The starting design was a helical minibinder of 75 residues, modelled against a tetratricopeptide-like helical domain superfamily protein from Helianthus annuus.

Target sequence: MQMKPNDYKMVVSECSMALQVQPGYVRALLRRARAFEAVGKYEMVMLDVQTLLAADPSHRDALEIARRLRGPIIGARQEAQQDLQGS

Starting design: SLEEIIRRQAEIFLAIMDLPPSFAPGLEEIFRKHAGRPLSEEETRREFDKVGPSEEALEVFEESLRVFEPLVAAQ

Structure prediction before any mutation:
Amino acid sequence: MQMKPNDYKMVVSECSMALQVQPGYVRALLRRARAFEAVGKYEMVMLDVQTLLAADPSHRDALEIARRLRGPIIGARQEAQQDLQGS
Amino acid sequence: SLEEIIRRQAEIFLAIMDLPPSFAPGLEEIFRKHAGRPLSEEETRREFDKVGPSEEALEVFEESLRVFEPLVAAQ
Repeated sequence: MQMKPNDYKMVVSECSMALQVQPGYVRALLRRARAFEAVGKYEMVMLDVQTLLAADPSHRDALEIARRLRGPIIGARQEAQQDLQGS
Repeated sequence: SLEEIIRRQAEIFLAIMDLPPSFAPGLEEIFRKHAGRPLSEEETRREFDKVGPSEEALEVFEESLRVFEPLVAAQ
């Protein structure tokens, strides 16, 4: 599932509006988390998945997204370390 | 509430690392200490070494601390 920058912004905006009305709306949280994941905004994914799991602790799709965060978090930190070394 | 934030931090960390819930109390205590007075990286490592499973888990744990800081500060 490939998302363009404009597609991501539209999904996030729609979900964010729904969440202003209903902060625990599980489907909106899941959609927004997937949009953030598609564009590599893993901090935002973590926050949305946490809110979703607080509302529905056994949600299978949310747990799967959470487990997928491990690799990107570690990988991004390793890339930052390589950039700082400059070699 | 602060206790809800702490429980949620532990829950998302356990989900990311696929760890059993038996880790939750020790992790929650570290999150609670950090919320009261932010721990340095060295203090966080020392506290995590007492309860945590691995170096990779520490990296994810530190990211969770950073991500949740605004929510904790709002308390």

All structures and binding outcomes were computed, not measured. The binder sat on the target's helices through its helices 1 and 4. On helix 1, Arg8 and Ile12 lay around target Gln50 and Ile16 and Met17 met target Arg70, while Asp18, in the following loop, paired with target Arg67. On helix 4, Glu59, Glu62 and Glu63 formed salt bridges with target Arg77, Arg66 paired with target Glu43, and Val67 and Phe68 covered target Met46 and Leu47. Each trial was compared with the incumbent, the best design up to that point. Residues are the binder's unless marked as the target's.

Trial 1 changed Leu71 to Glu, giving a much weaker predicted binder than the incumbent. Leu71, on helix 4, had only grazed target Leu47, yet the variant could not be placed reliably. So slight a contact did not explain the loss.

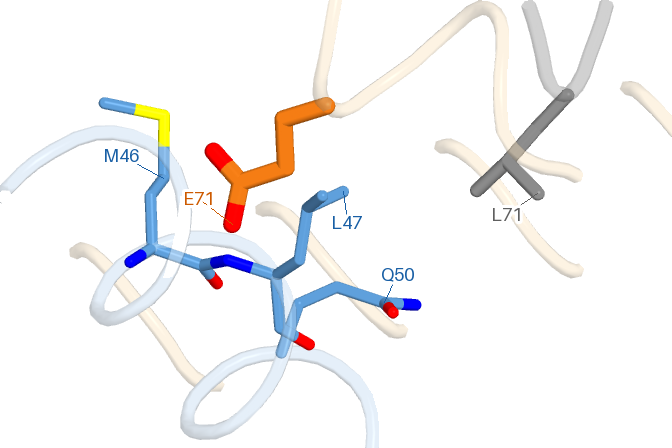
Leu71 to Glu beside target Met46, Leu47 and Gln50, with the old side chain gray, the new one orange and target residues blue. Each close-up shows one of several predicted models, with close polar atoms joined by dashes; only those that persist from model to model count as bonds in the text.

With Glu59 to Asp in trial 2, the binder was predicted to underperform the incumbent. The shorter acid kept the salt bridge to target Arg77, but the pose shifted: Ile12 moved from target Val49 toward target Leu53 and Ala54, and Ile16 left target Met46. This rearrangement may have been the cost.

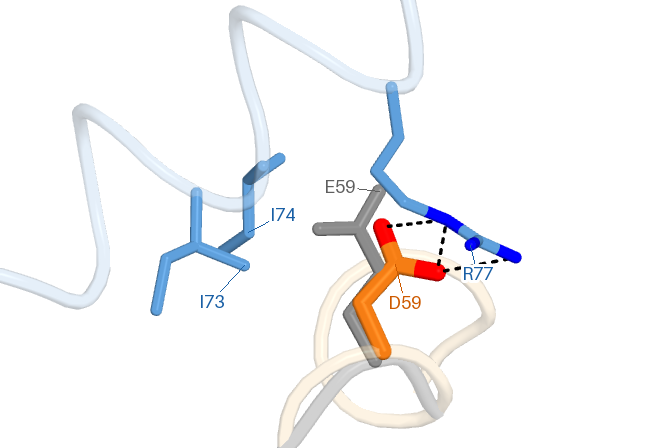
Glu59 to Asp near target Ile73, Ile74 and Arg77.

Under trial 3's mutations, Met17 to Phe and Val60 to Ala, the target was expected to be held far more weakly. Met17 had rested on target Arg70 and Val60 on target Ile73, and no dependable pose remained. Either the rigid ring or the reduced nonpolar bulk could have been responsible.

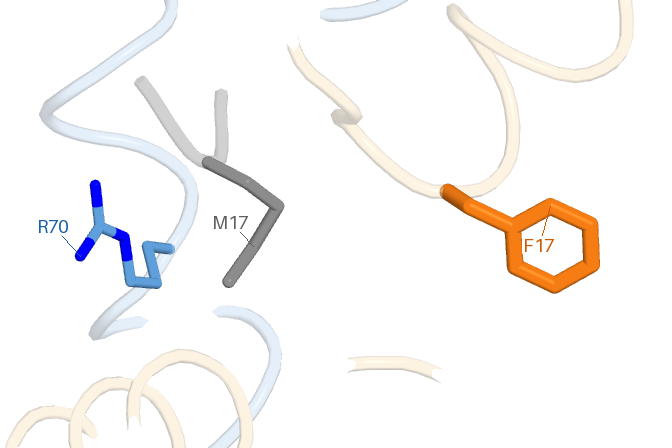
Met17 to Phe beside target Arg70.

Once trial 4 changed Asp18 to Ser and Arg66 to Trp, modelled binding was far looser, and the binder's position became uncertain. Removing the charges that paired with target Arg67 and Glu43 was a plausible cause, although neither mutation was isolated.

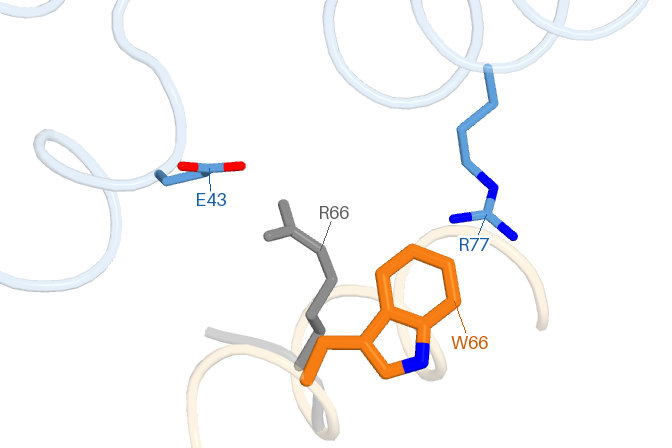
Arg66 to Trp with target Glu43 and Arg77.

Trial 5 swapped Asp18 to Glu and Glu63 to Ile, yielding a stronger predicted binder, and both mutations were carried forward. In a shifted pose, Glu18 lay against target Arg67 and formed a salt bridge with target Arg70. Glu63 had paired with target Arg77 but sat near the like charge of target Glu43, whereas Ile63 packed against target Met46, Leu47 and Gln50. Relieved repulsion, hydrophobic packing or the longer reach of Glu18 could each have helped.

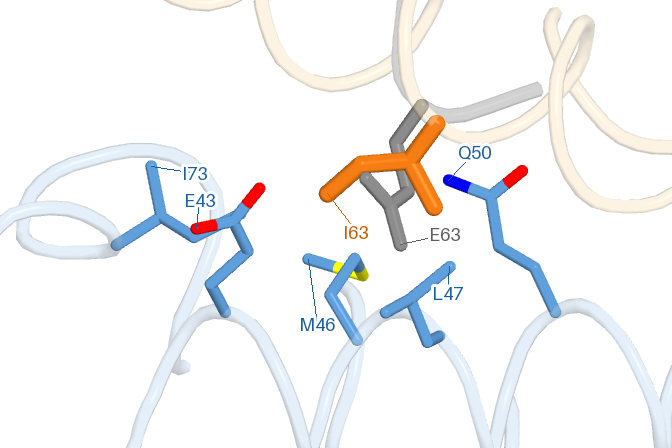
Glu63 to Ile among target Glu43, Met46, Leu47, Gln50 and Ile73.

In trial 6, the Ile16 to Leu variant was computed to be weaker than the incumbent. Leucine still touched target Gln50, Leu53 and Ala66, but the backbone hydrogen bond to target Arg70 disappeared, as did that from Ala15 to target Arg67. Side-chain shape therefore seemed to matter as well as hydrophobicity.

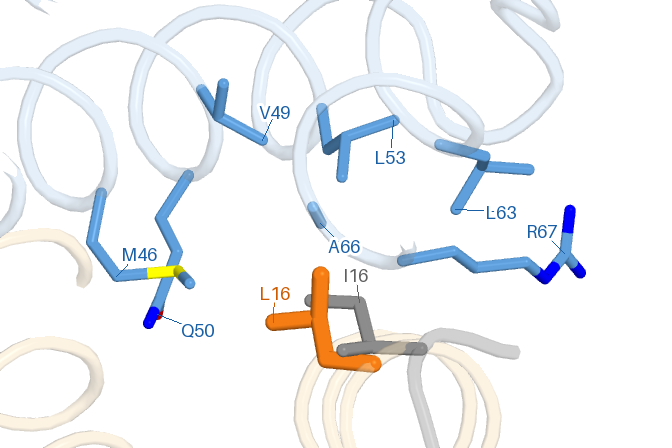
Ile16 to Leu amid target Gln50, Leu53, Ala66 and Arg67.

With Arg66 to Glu in trial 7, predicted binding fell far below the incumbent's. Arg66 had paired with target Glu43 and leaned on target Leu47, and the variant found no convincing pose. Removing the positive charge probably hurt in this arrangement, and an acid may have added repulsion.

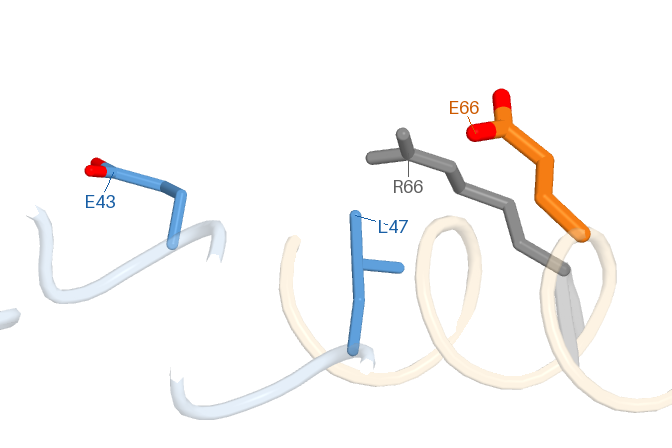
Arg66 to Glu beside target Glu43 and Leu47.

After trial 8 changed Arg8 to Leu, the expected hold on the target was far weaker. Leucine touched target Ala54 and Pro57 but could not reproduce arginine's hydrogen bond to the backbone of target Ala54, suggesting that this bond anchored helix 1.

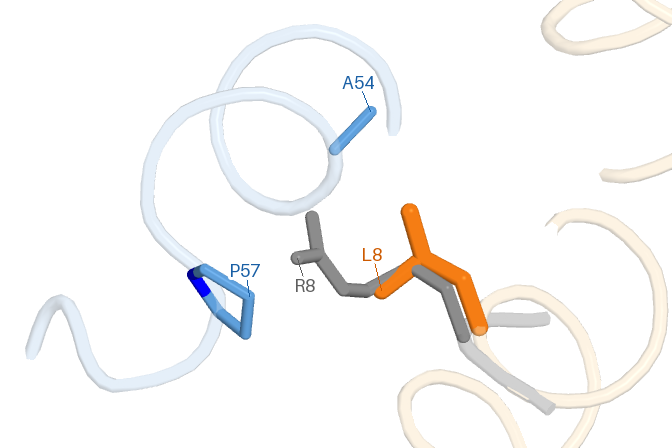
Arg8 to Leu near target Ala54 and Pro57.

Once trial 9 changed Val60 to Ile, the binder was predicted to bind about as before. The residue kept its backbone hydrogen bond to target Gln50 and reached target Met46, while Ile16, Met17 and Glu56 gained contacts with target Arg70. These additions brought no clear benefit, and Val60 stayed.

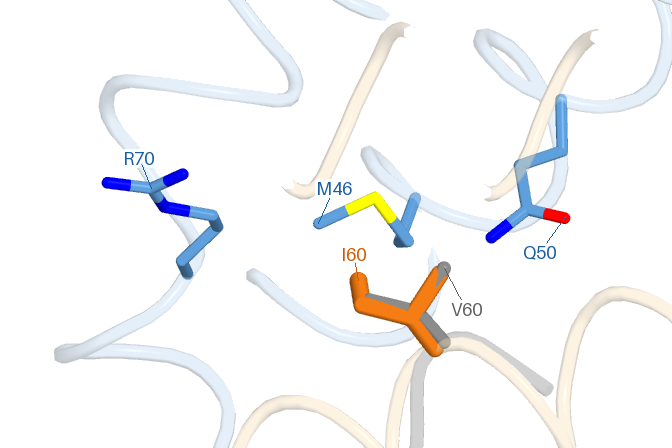
Val60 to Ile with target Met46, Gln50 and Arg70.

Trial 10 swapped Glu59 to Val, producing a much stronger predicted binder that became the incumbent. Glu59 had paired with target Arg77 and touched target Ile73, but lay near the negative charge of target Glu43. Valine nestled against target Ile73, Ile74 and Arg77, so the site apparently preferred a nonpolar group to either acid. Elsewhere, Glu18 gained a salt bridge to target Arg67 and Val60 reached target Met46, while Arg66 lost its pairing with target Glu43.

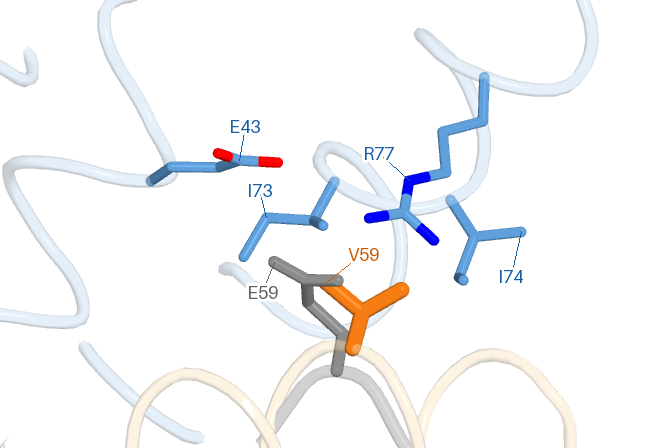
Glu59 to Val among target Glu43, Ile73, Ile74 and Arg77.

In trial 11, the Glu4 to Ala variant was computed to bind about as well as the incumbent and was not kept. Neither side chain, early in helix 1, made lasting contact with the target.

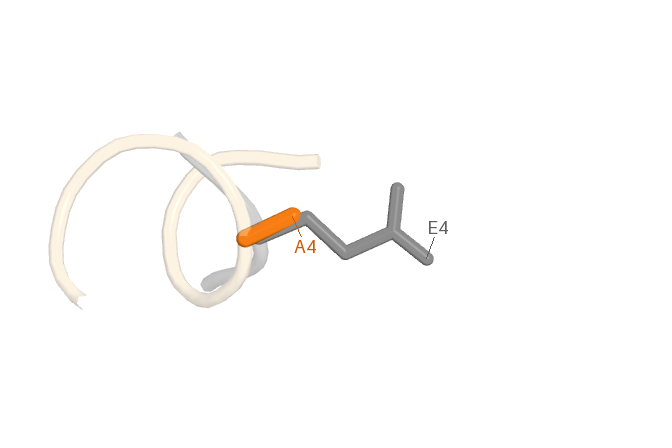
Glu4 to Ala, with no target residue close enough to draw.

With Glu18 to Leu in trial 12, the binder was predicted to underperform the incumbent by a wide margin, and its placement was unreliable. Glu18 had formed salt bridges with target Arg67 and Arg70, a basic patch that probably needed an opposing charge.

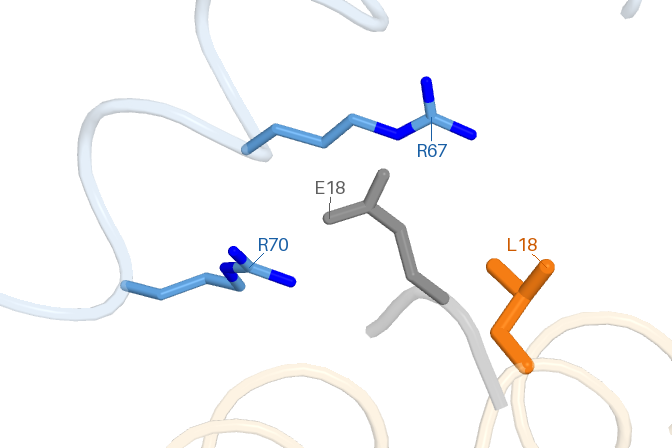
Glu18 to Leu beside target Arg67 and Arg70.

Under trial 13's mutations, Arg8 to Val and Ile16 to Glu, the target was expected to be held far more weakly, with no trustworthy pose. Valine lacked the group that bonded to the backbone of target Ala54, and glutamate put a charge where isoleucine had met nonpolar target Leu53 and Ala66. Either could have accounted for the loss.

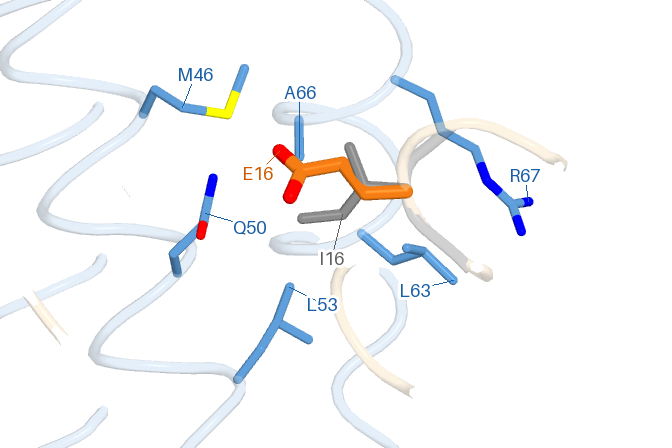
Ile16 to Glu amid target Met46, Gln50, Leu53 and Ala66.

Once trial 14 changed Glu56 to Gln and Val67 to Tyr, modelled binding was far looser. Both positions kept their partners, target Ile74 for the first and target Gln50 and Thr51 for the second. Other contacts rearranged, with Arg8 leaving target Pro57 and Ile16 trading target Gln50 for target Met46. The bulky ring may have disturbed the fit, but its effect was inseparable from that of the lost charge.

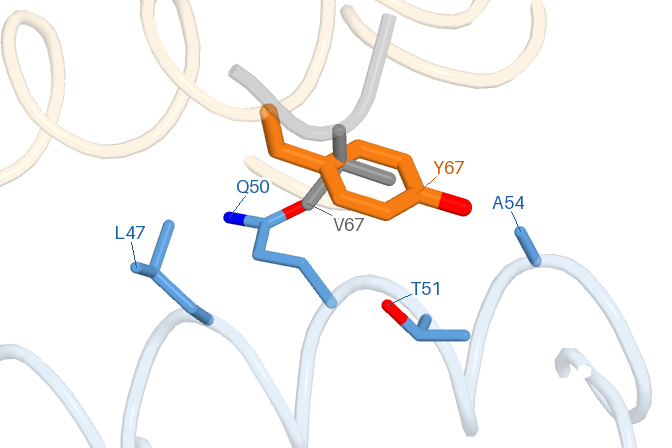
Val67 to Tyr near target Leu47, Gln50, Thr51 and Ala54.

Trial 15 swapped Gln9 to Arg and gave a weaker predicted binder. Gln9 had only brushed target Ala54, whereas arginine hydrogen-bonded to target Gln50. However, Arg8 lost its bond to the backbone of target Ala54 and Ile12 its packing there, which likely outweighed the gain.

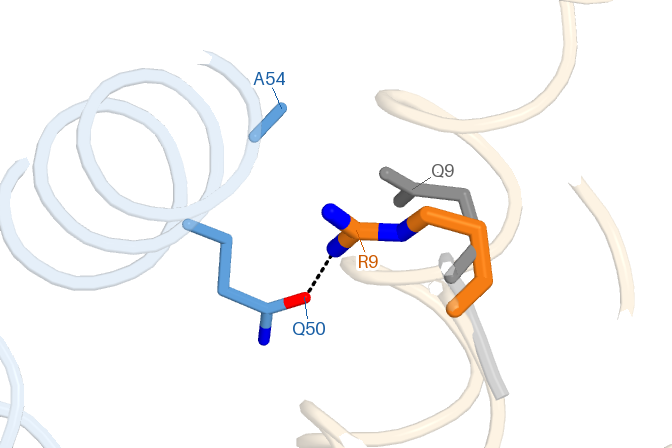
Gln9 to Arg beside target Gln50 and Ala54.

In trial 16, the variant with Glu56 to Arg and Glu62 to Phe was computed to be much weaker than the incumbent and could not be positioned with confidence. Glu56 had rested on target Ile74, and Glu62 had paired with target Arg77. Together the mutations made helix 4 less negative, probably a poor match for this arginine-bearing surface.

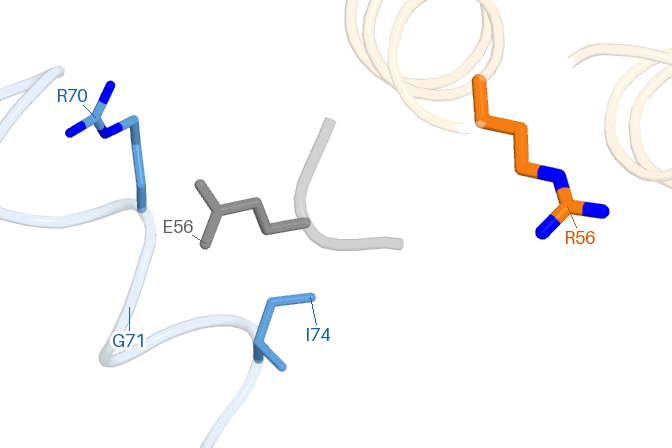
Glu56 to Arg near target Arg70, Gly71 and Ile74.

With Val60 to Ile tried again in trial 17, the binder was predicted to outbind the incumbent, and the mutation was kept. Val60 had touched target Met46 and made a backbone hydrogen bond to target Gln50, whereas Ile60 packed against target Ile73. The only sequence difference from the neutral trial 9 was Val59, which may have let its larger neighbour settle onto the same hydrophobic patch.

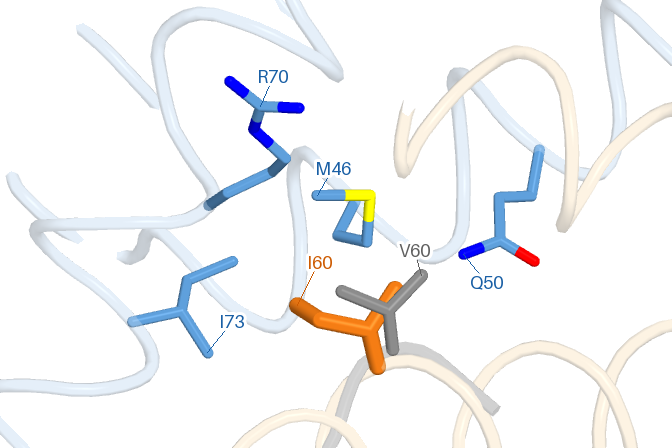
Val60 to Ile with target Met46, Gln50, Arg70 and Ile73.

The best design overall combined Asp18 to Glu, Glu59 to Val, Val60 to Ile and Glu63 to Ile. It had a confidently modelled interface and was predicted to bind far better than the start.

Final design: SLEEIIRRQAEIFLAIMELPPSFAPGLEEIFRKHAGRPLSEEETRREFDKVGPSEEALVIFEISLRVFEPLVAAQ

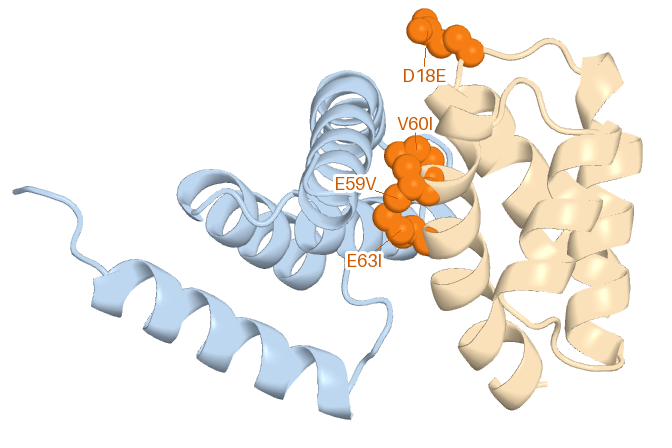
The final complex, with the target pale blue, the binder pale orange and side chains that differ from the start as orange spheres.

Against this target, the predictions favored branched nonpolar side chains on helix 4, with Val59 and Ile60 against target Ile73 and Ile63 against target Met46 and Leu47, although Ile63 was never tested alone. They favored acids at the edges of this patch, Glu18 by target Arg67 and Arg70 and, less certainly, Glu62 by target Arg77. On helix 1 they preferred Arg8 bonded to the backbone of target Ala54, and isoleucine at position 16 against target Leu53 and Ala66. Ser64 and Val67 completed the interface at target Gln50. The predictions disfavored acids near target Glu43, a nonpolar residue at position 18, glutamate at position 71 and arginine at position 9. Every variant with a new aromatic residue also fared much worse, though each carried a second mutation.